# Designing a nanobody against a Pseudomonas DUF3077 protein

The target is a DUF3077 domain-containing protein from Pseudomonas, or possibly one domain of it: MGNEIPADHGQLGWTVGACTFMEGATKGTRLFRVEPGNCANHAMEQASVLLDSARRASFIGVMDNEPVLVWASHYLSDMAKALMDDAHMGILKKV

The starting nanobody, numbered sequentially rather than by an antibody scheme: QVQLQESGGGLVQAGGSLRLSCAASGNISSFYIMGWYRQAPGKEREFVAAINSSGNADYADSVKGRFTISRDNAKNTVYLQMNSLKPEDTAVYYCASSLKRYWGQGTQVTVSS

Structure prediction before any mutation:
Amino acid sequence: MGNEIPADHGQLGWTVGACTFMEGATKGTRLFRVEPGNCANHAMEQASVLLDSARRASFIGVMDNEPVLVWASHYLSDMAKALMDDAHMGILKKV
Amino acid sequence: QVQLQESGGGLVQAGGSLRLSCAASGNISSFYIMGWYRQAPGKEREFVAAINSSGNADYADSVKGRFTISRDNAKNTVYLQMNSLKPEDTAVYYCASSLKRYWGQGTQVTVSS
């Protein structure tokens, strides 16, 4: 394979740093924010991994009567949603 | 099928305010992110603001601090509060959703000096 094709030809956009997750102490606040400037494709891939983990945790948590795994599913899905939405905002921003 | 209808545009003097609304048919929670875009005569359409279902928002640099996007999921409606308006804000404003797959027909905003 020769020299790279221009890096941005298939680039959908970047995370914008607008989305937050994990409930803070004050109502309406959050503990974490998606870091801006990450490739949207990579962010969406990671969000898919987090959702697969959340799906498995919820299934095992219910089937094996392990409430801690149901809580893990909640946290993982919150994280995955924030990441996915932040990547989508980056896509929408790129004209 | 999703339909978007903008309203609230009009003529306003520089320094004034307007509030745009975008009413969506269907369950607005099926849209991860809603956005506002604008197009001035002879210019390309540009991004203005976006908001997710949880209320997290992002803005174009040109409107940061002056415009606020918000949503009311119970009413299937997204809002754009536009303060400190400038003549360069004159444009047709469009509401969009689903990775820009669905668009409204637009509402005219004219800011006179």

Every structure and binding outcome we discuss is a computer prediction, not a measurement.

## 1. p.Asn52Thr

Our first candidate carries p.Asn52Thr, in the nanobody's CDR2 loop, and predicted binding is far weaker. In the starting design, Asn52 hydrogen-bonds to Asp85 and rests against both that residue and Met89, on a helical face of the target. With threonine, no reliable bound structure emerges.

Threonine can form hydrogen bonds too, but it is shorter and branches close to the backbone, so it probably cannot reproduce the geometry of the amide. The starting design remains the parent sequence.

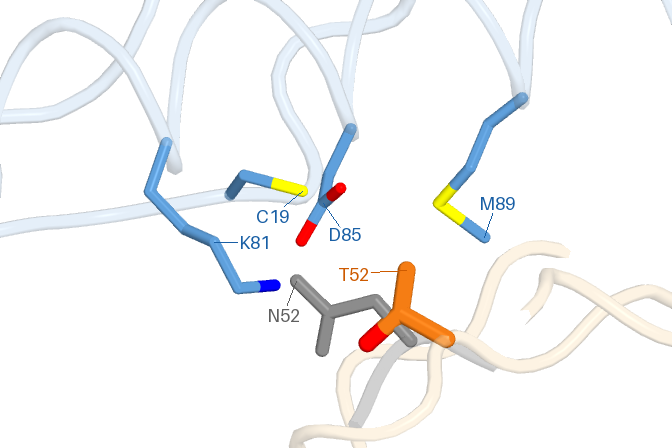
Close-up of p.Asn52Thr, with the old side chain in gray, the new one in orange, and target residues Cys19, Lys81, Asp85 and Met89 in blue. Dashes in these pictures mark polar contacts in a single prediction; the text follows the consensus of the predictions, so the two can differ.

## 2. p.Arg101Lys

With p.Arg101Lys, in CDR3, predicted binding is stronger. Both side chains are positive, and neither keeps steady contact with the target. Nearby, the backbone of the nanobody's Ser98 gains a hydrogen bond to target His88. The loop may settle differently, but the contacts at position 101 itself do not explain the gain. Lys101 joins the parent sequence.

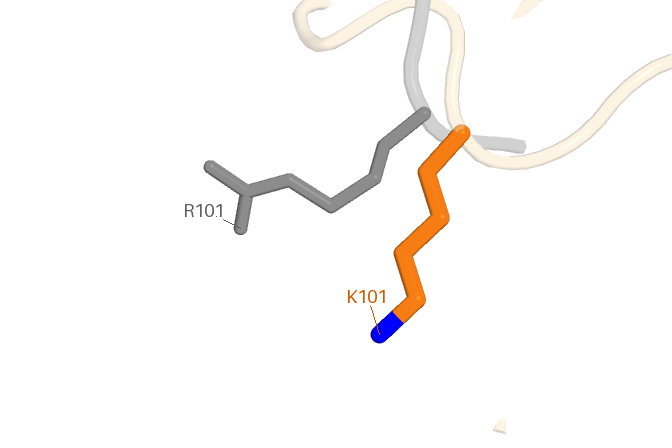
The change p.Arg101Lys, with no target residue near enough to be drawn.

## 3. p.Asn56Ser

Back in CDR2, p.Asn56Ser gives weaker predicted binding. Asn56 lies against Ala18 and Cys19 in a target loop. Serine still touches Cys19, but trades the packing on Ala18 for a hydrogen bond to its backbone. So a new hydrogen bond need not be a net gain: the smaller side chain probably fits this loop less well. We keep asparagine.

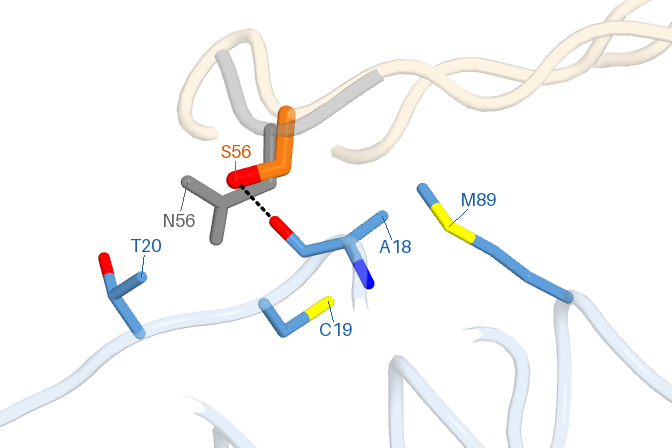
The change p.Asn56Ser beside target Ala18, Cys19, Thr20 and Met89.

## 4. p.Ser53Asp and p.Ser98Ala

This candidate combines p.Ser53Asp in CDR2 with p.Ser98Ala in CDR3, and predicted binding is about the same. At position 53, a hydrogen bond to target Lys81 becomes a salt bridge. But notice that the new negative charge also sits close to target Asp85, so attraction and repulsion may offset each other.

In CDR3, Ala98 no longer bonds to target His88, and Lys100 loses a hydrogen bond to the backbone of target Leu92, while Leu99 settles against target His88 and Ile91. We cannot separate these effects, and neither change is kept.

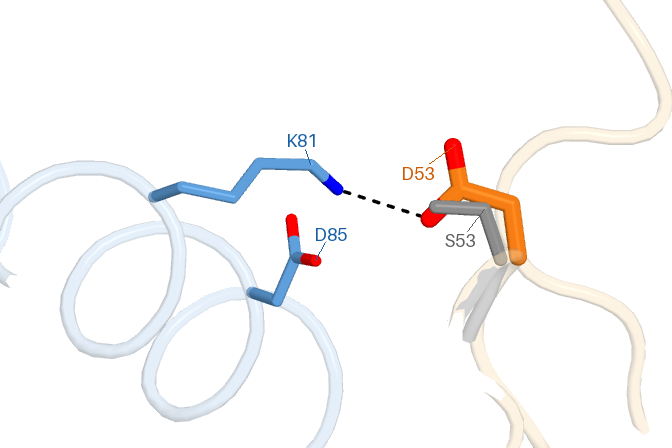
The change p.Ser53Asp near target Lys81 and Asp85.

## 5. p.Ala50Leu

Predicted binding is stronger when we make p.Ala50Leu in CDR2. Alanine only grazes target Met89, whereas leucine packs against both Met89 and Leu92. These are hydrophobic side chains, and a larger nonpolar partner plausibly fills the space beside them and shields them from water. Arg45, in the nanobody's framework, also comes to rest on target Val95.

The gain comes even though the nanobody's Tyr59, Ser98 and Lys100 lose hydrogen bonds to target Lys93, His88 and Leu92, respectively. Leu50 is carried forward alongside Lys101.

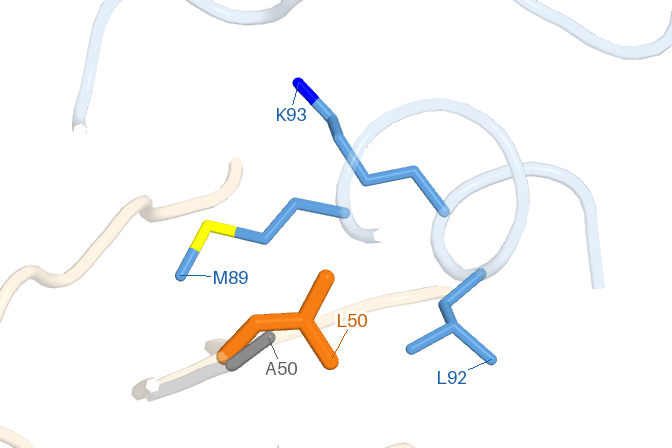
The change p.Ala50Leu facing target Met89, Leu92 and Lys93.

## 6. p.Ala57Gly and p.Ser98His

Next we pair p.Ala57Gly in CDR2 with p.Ser98His in CDR3, and predicted binding is weaker. Position 57 just brushes target Ala18 either way. Ser98, which in the current parent sequence lies against target Leu92, gives way to a histidine with no steady contact, and the nanobody's Arg45 leaves target Val95.

There are gains: the nanobody's Tyr32 hydrogen-bonds to target Asp85, and both Tyr32 and Leu99 touch target His88. Still, glycine may loosen CDR2, or histidine may be too bulky for its place. We cannot tell which matters, and we drop both.

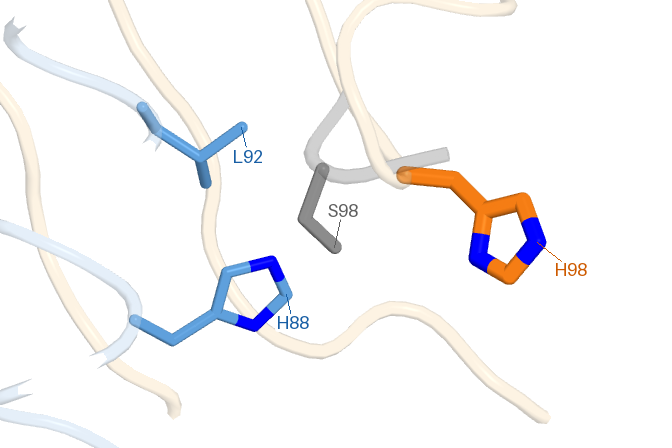
The change p.Ser98His with target His88 and Leu92.

## 7. p.Ser98Glu

The single change p.Ser98Glu weakens predicted binding. Serine's contact with target Leu92 disappears, and glutamate finds no steady partner. The nanobody's Leu99 moves onto Leu92 and its Lys100 bonds to the backbone of target Lys94, apparently without making up the loss. A long, charged side chain is probably a poor neighbor for this hydrophobic spot, so Ser98 stays.

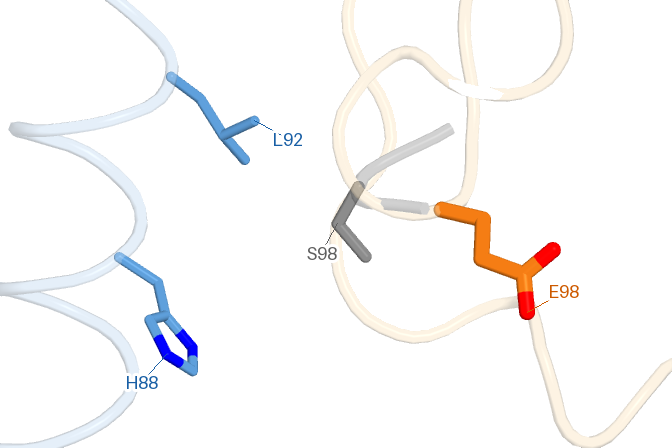
The change p.Ser98Glu with target His88 and Leu92.

## 8. p.Asp58Lys

Here p.Asp58Lys reverses a charge in CDR2, and predicted binding comes out weaker. Asp58 touches target Val16 and forms a salt bridge with target Lys93. Lysine preserves the Val16 contact but puts a positive charge beside the positive Lys93. Swapping attraction for repulsion is the likely cost, and the parent sequence stands.

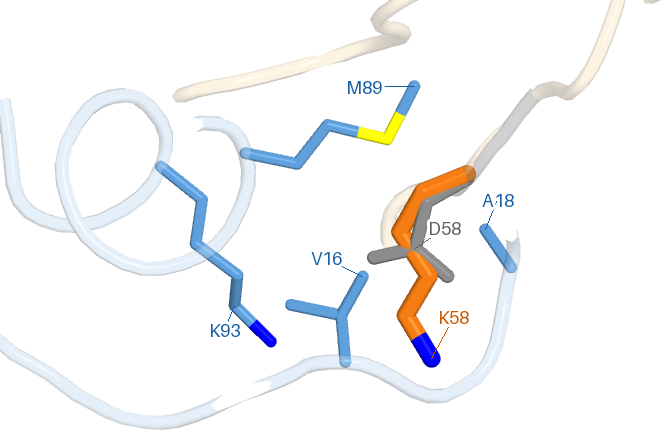
The change p.Asp58Lys among target Val16, Ala18, Met89 and Lys93.

## 9. p.Tyr32Asn and p.Asp58Leu

Together, p.Tyr32Asn in CDR1 and p.Asp58Leu in CDR2 make predicted binding stronger. Tyr32 has no steady contact in the parent sequence, while Asn32 hydrogen-bonds to target Lys81 and Asp85. An amide suits that oppositely charged pair because it can both accept and donate hydrogen bonds.

Leu58 gives up the salt bridge and nestles among target Val16, Ala18, Met89 and Lys93, spanning the loop and the helical face. Remember that much of a lysine side chain is hydrocarbon, which a leucine can lie against.

Elsewhere, the nanobody's Asn56 gains a hydrogen bond to target Thr20 and its Lys100 gains one to the backbone of target Lys94, while its Ser98 eases off target Leu92. Either change, or both, could account for the improvement, and both enter the parent sequence.

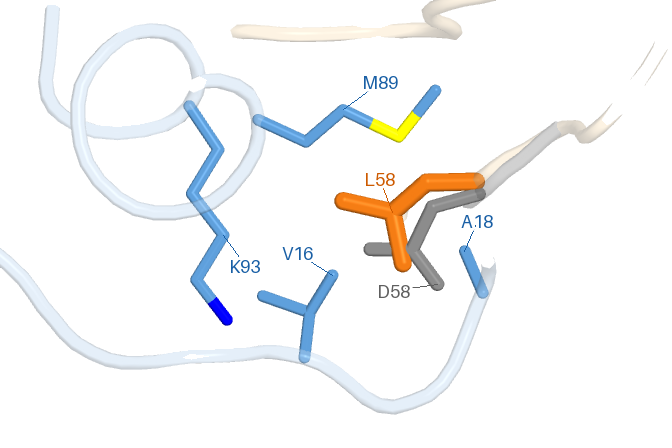
The change p.Asp58Leu among target Val16, Ala18, Met89 and Lys93.

## 10. p.Ala57Arg

With p.Ala57Arg, predicted binding is essentially unchanged. Arginine is much larger than alanine and carries a charge, yet it makes the same glancing contact with target Ala18. The side chain at this CDR2 position probably points away from the interface. We stay with alanine.

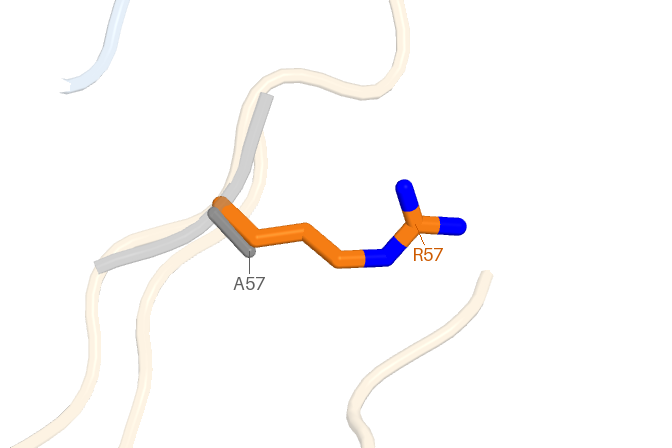
The change p.Ala57Arg, with no target residue within drawing range.

## 11. p.Asn52Arg

For p.Asn52Arg, predicted binding is much weaker. You might expect arginine to pair with target Asp85, but Asn52's hydrogen bond to that residue and its packing on Asp85 and Met89 are replaced by no dependable binding arrangement at all. With threonine also poorly tolerated, the site seems to demand a particular size and shape. Asn52 is retained.

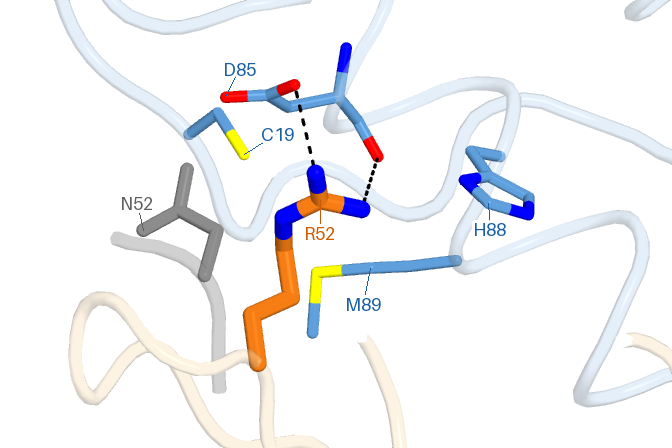
The change p.Asn52Arg near target Cys19, Asp85, His88 and Met89.

## 12. p.Leu50Ala and p.Ala57Thr

This candidate makes p.Leu50Ala and p.Ala57Thr, both in CDR2, and its predicted binding is weaker. Leu50 by now packs against target Met89, Leu92 and Lys93, where alanine manages only a light touch on Met89. Thr57 skims target Ala18 just as alanine does.

The nanobody's Tyr37 and Lys100 also lose hydrogen bonds to the backbones of target Leu92 and Lys94, and its Arg45 slips off target Val95. The contacts point toward position 50, though this pair alone cannot establish that. Neither change is adopted.

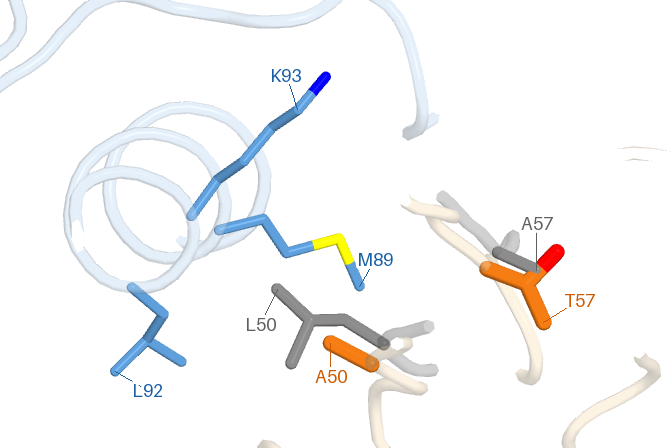
The changes p.Leu50Ala and p.Ala57Thr, shown with target Met89, Leu92 and Lys93.

## 13. p.Ile51Met

The change p.Ile51Met leaves predicted binding about where it is. Both hydrophobic side chains are only marginally in contact with target Met89. Although this CDR2 position lies between Leu50 and Asn52, it seems to contribute little directly. Isoleucine remains.

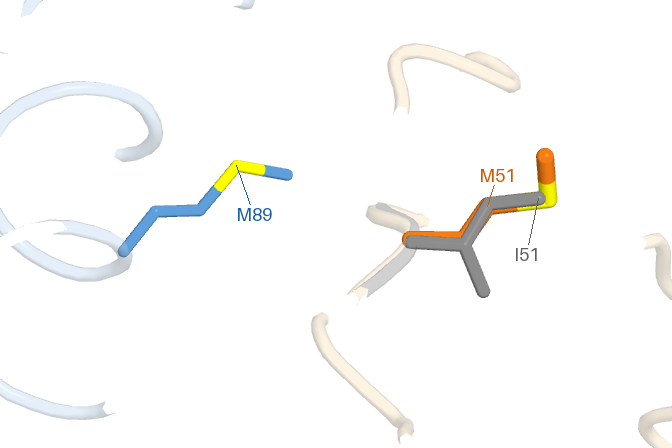
The change p.Ile51Met beside target Met89.

## 14. p.Ser54His

We see little difference in predicted binding with p.Ser54His, also in CDR2. Serine scarcely reaches target Lys81, and the larger histidine ring lies against it. Added contact with a flexible, charged side chain may simply be worth little here. We keep Ser54.

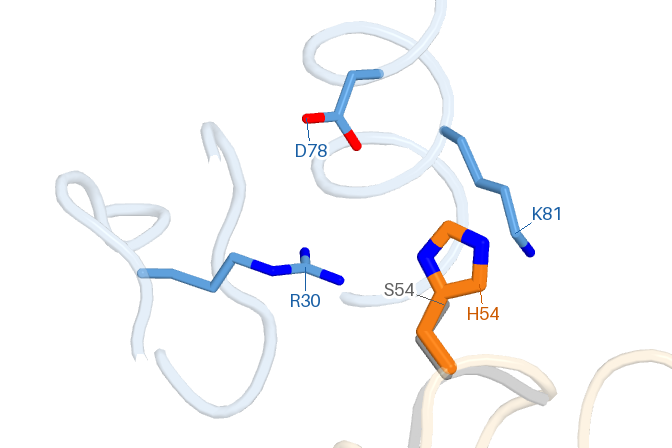
The change p.Ser54His near target Arg30, Asp78 and Lys81.

## 15. p.Asn56Val

Predicted binding turns weaker with p.Asn56Val. Valine preserves the packing on target Ala18 and Cys19, but has no polar group to keep the hydrogen bond to Thr20. Farther away, the nanobody's Ile33 loses contact with target Asp85, and its Ser53 loses the hydrogen bond to target Lys81.

Serine offers polarity without bulk, and valine bulk without polarity. Asparagine probably suits this loop because it has both, and it stays.

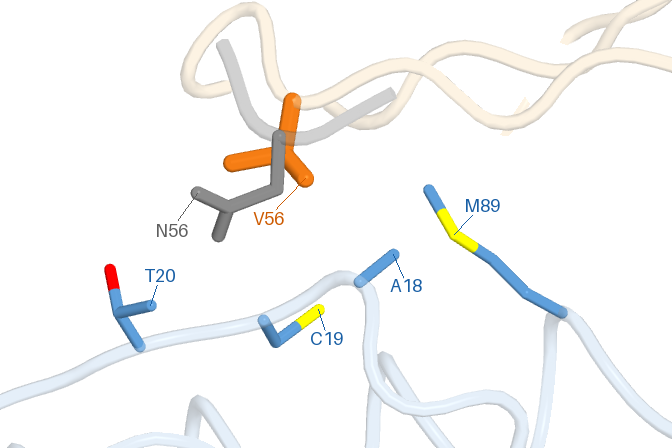
The change p.Asn56Val beside target Ala18, Cys19, Thr20 and Met89.

## 16. p.Asn52Lys and p.Ser98His

Combining p.Asn52Lys with p.Ser98His gives far weaker predicted binding. In the parent sequence, Asn52 engages target Asp85 and Met89, while Ser98 only brushes target His88 and Leu92. The candidate yields no trustworthy complex, so there are no new contacts to inspect.

Lys52 is the likelier cause, since His98 still allows a bound structure in candidate 6, whereas threonine and arginine at position 52 do not. This pair does not isolate it, however, and both changes are set aside.

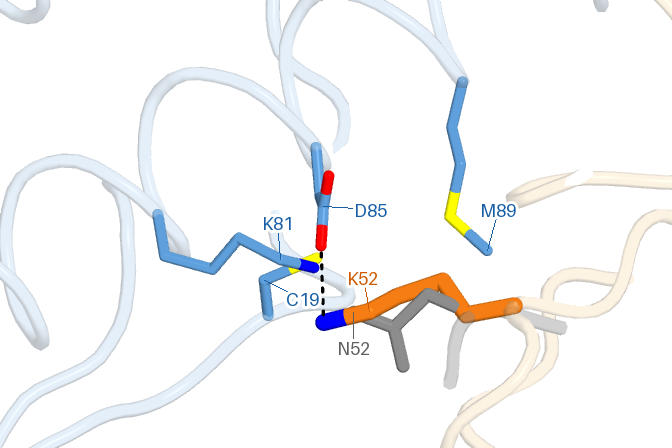
The change p.Asn52Lys near target Cys19, Lys81, Asp85 and Met89.

## 17. p.Leu50Ala

Now we take p.Leu50Ala by itself, and predicted binding is weaker. Packing on target Met89, Leu92 and Lys93 again dwindles to a faint contact with Met89. The nanobody's Arg45 and Lys100 also lose their respective holds on target Val95 and the Lys94 backbone.

So removing leucine is enough to produce a loss like that of candidate 12, without Thr57. It also mirrors candidate 5, supporting the idea that this space needs filling. Leu50 stays.

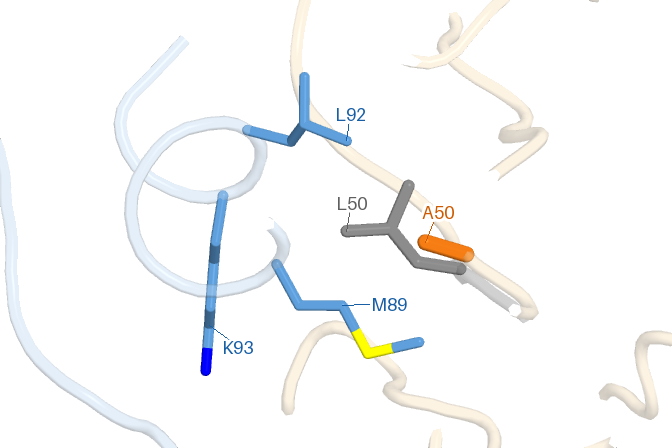
The change p.Leu50Ala facing target Met89, Leu92 and Lys93.

## 18. p.Leu50Pro and p.Asn52Asp

With p.Leu50Pro and p.Asn52Asp, predicted binding is dramatically weaker. Proline only grazes target Met89 and Leu92, and its rigid ring may distort the nanobody's backbone. Aspartate has nearly asparagine's shape and still lies against target Asp85 and Met89, but the hydrogen bond is gone and negative charge now faces negative charge.

The nanobody's Ile33 also leaves target Asp85, and its Tyr37 loses both the Leu92 backbone hydrogen bond and its contact with Val95. Both changes plausibly hurt, in unknown proportions, and neither is kept.

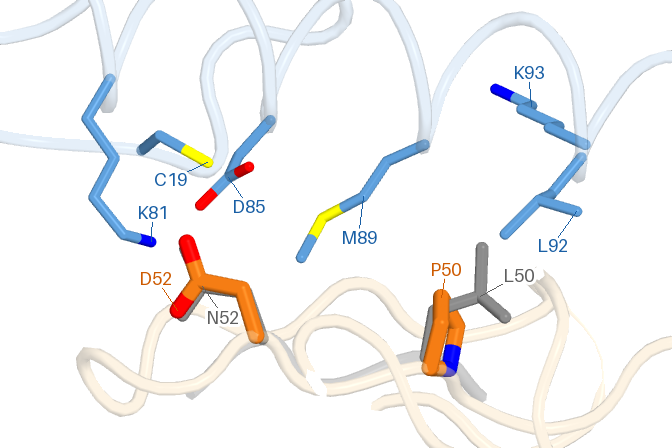
The changes p.Asn52Asp and p.Leu50Pro with target Cys19, Lys81, Asp85, Met89, Leu92 and Lys93.

## 19. p.Asn32Gly and p.Leu58Tyr

Under p.Asn32Gly and p.Leu58Tyr, predicted binding holds roughly level. Glycine gives up the hydrogen bonds to target Lys81 and Asp85. Tyrosine loses target Met89 but still packs on Val16, Ala18 and Lys93, and adds a hydrogen bond to Lys93.

Meanwhile, the nanobody's Ser54 bonds to target Lys81, its Ser98 settles on target Leu92, and its Lys100 releases the backbone of target Lys94. Gains may balance losses, or Asn32 may matter less than its contacts suggest. The parent sequence is unchanged.

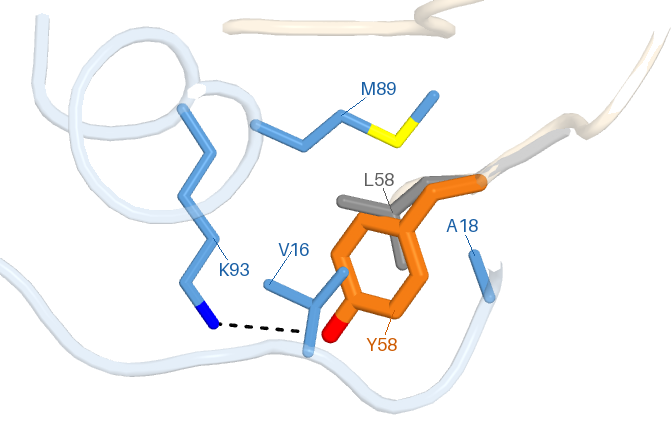
The change p.Leu58Tyr among target Val16, Ala18, Met89 and Lys93.

## What the predictions favor for this target

The best design overall is candidate 9, which carries p.Tyr32Asn, p.Ala50Leu, p.Asp58Leu and p.Arg101Lys. Its predicted binding is far stronger than that of the starting design, and its interface is modelled with confidence.

Its sequence is: QVQLQESGGGLVQAGGSLRLSCAASGNISSFNIMGWYRQAPGKEREFVALINSSGNALYADSVKGRFTISRDNAKNTVYLQMNSLKPEDTAVYYCASSLKKYWGQGTQVTVSS

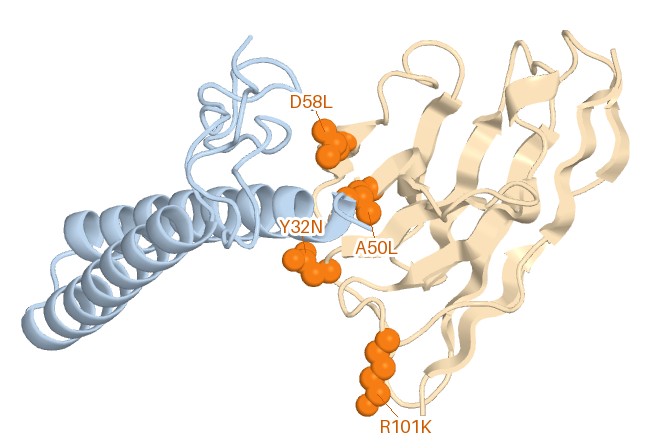
The whole final complex, with the target in pale blue, the nanobody in pale orange, and side chains that differ from the start as orange spheres.

First, the predictions favor hydrophobic packing around target Met89, Leu92 and the hydrocarbon part of Lys93. Leucine at nanobody position 50 is the best-supported gain, with Ile33 and Phe47 packing nearby. Position 58 accommodates leucine or tyrosine against target Val16, Ala18 and Lys93, though each is tested only alongside a change at position 32.

Second, they favor compact, neutral, polar side chains facing target Lys81 and Asp85. Asn52 appears essential, since every candidate replacing it has far weaker predicted binding. Ser53 and Asn32 add hydrogen bonds but seem more replaceable. Against the target loop from Ala18 to Thr20, Asn56 is preferred to serine or valine.

Around these, the nanobody's Tyr37, Arg45 and Lys100 hold the target's Leu92 to Val95 stretch. Lysine is favored over arginine at position 101, for reasons the contacts leave unclear, and the changes tried alone at 51, 54 and 57 make little difference.

Finally, the predictions argue against shrinking Leu50, replacing Asn52, putting a large or charged residue at position 98, or setting a positive charge at position 58 beside target Lys93.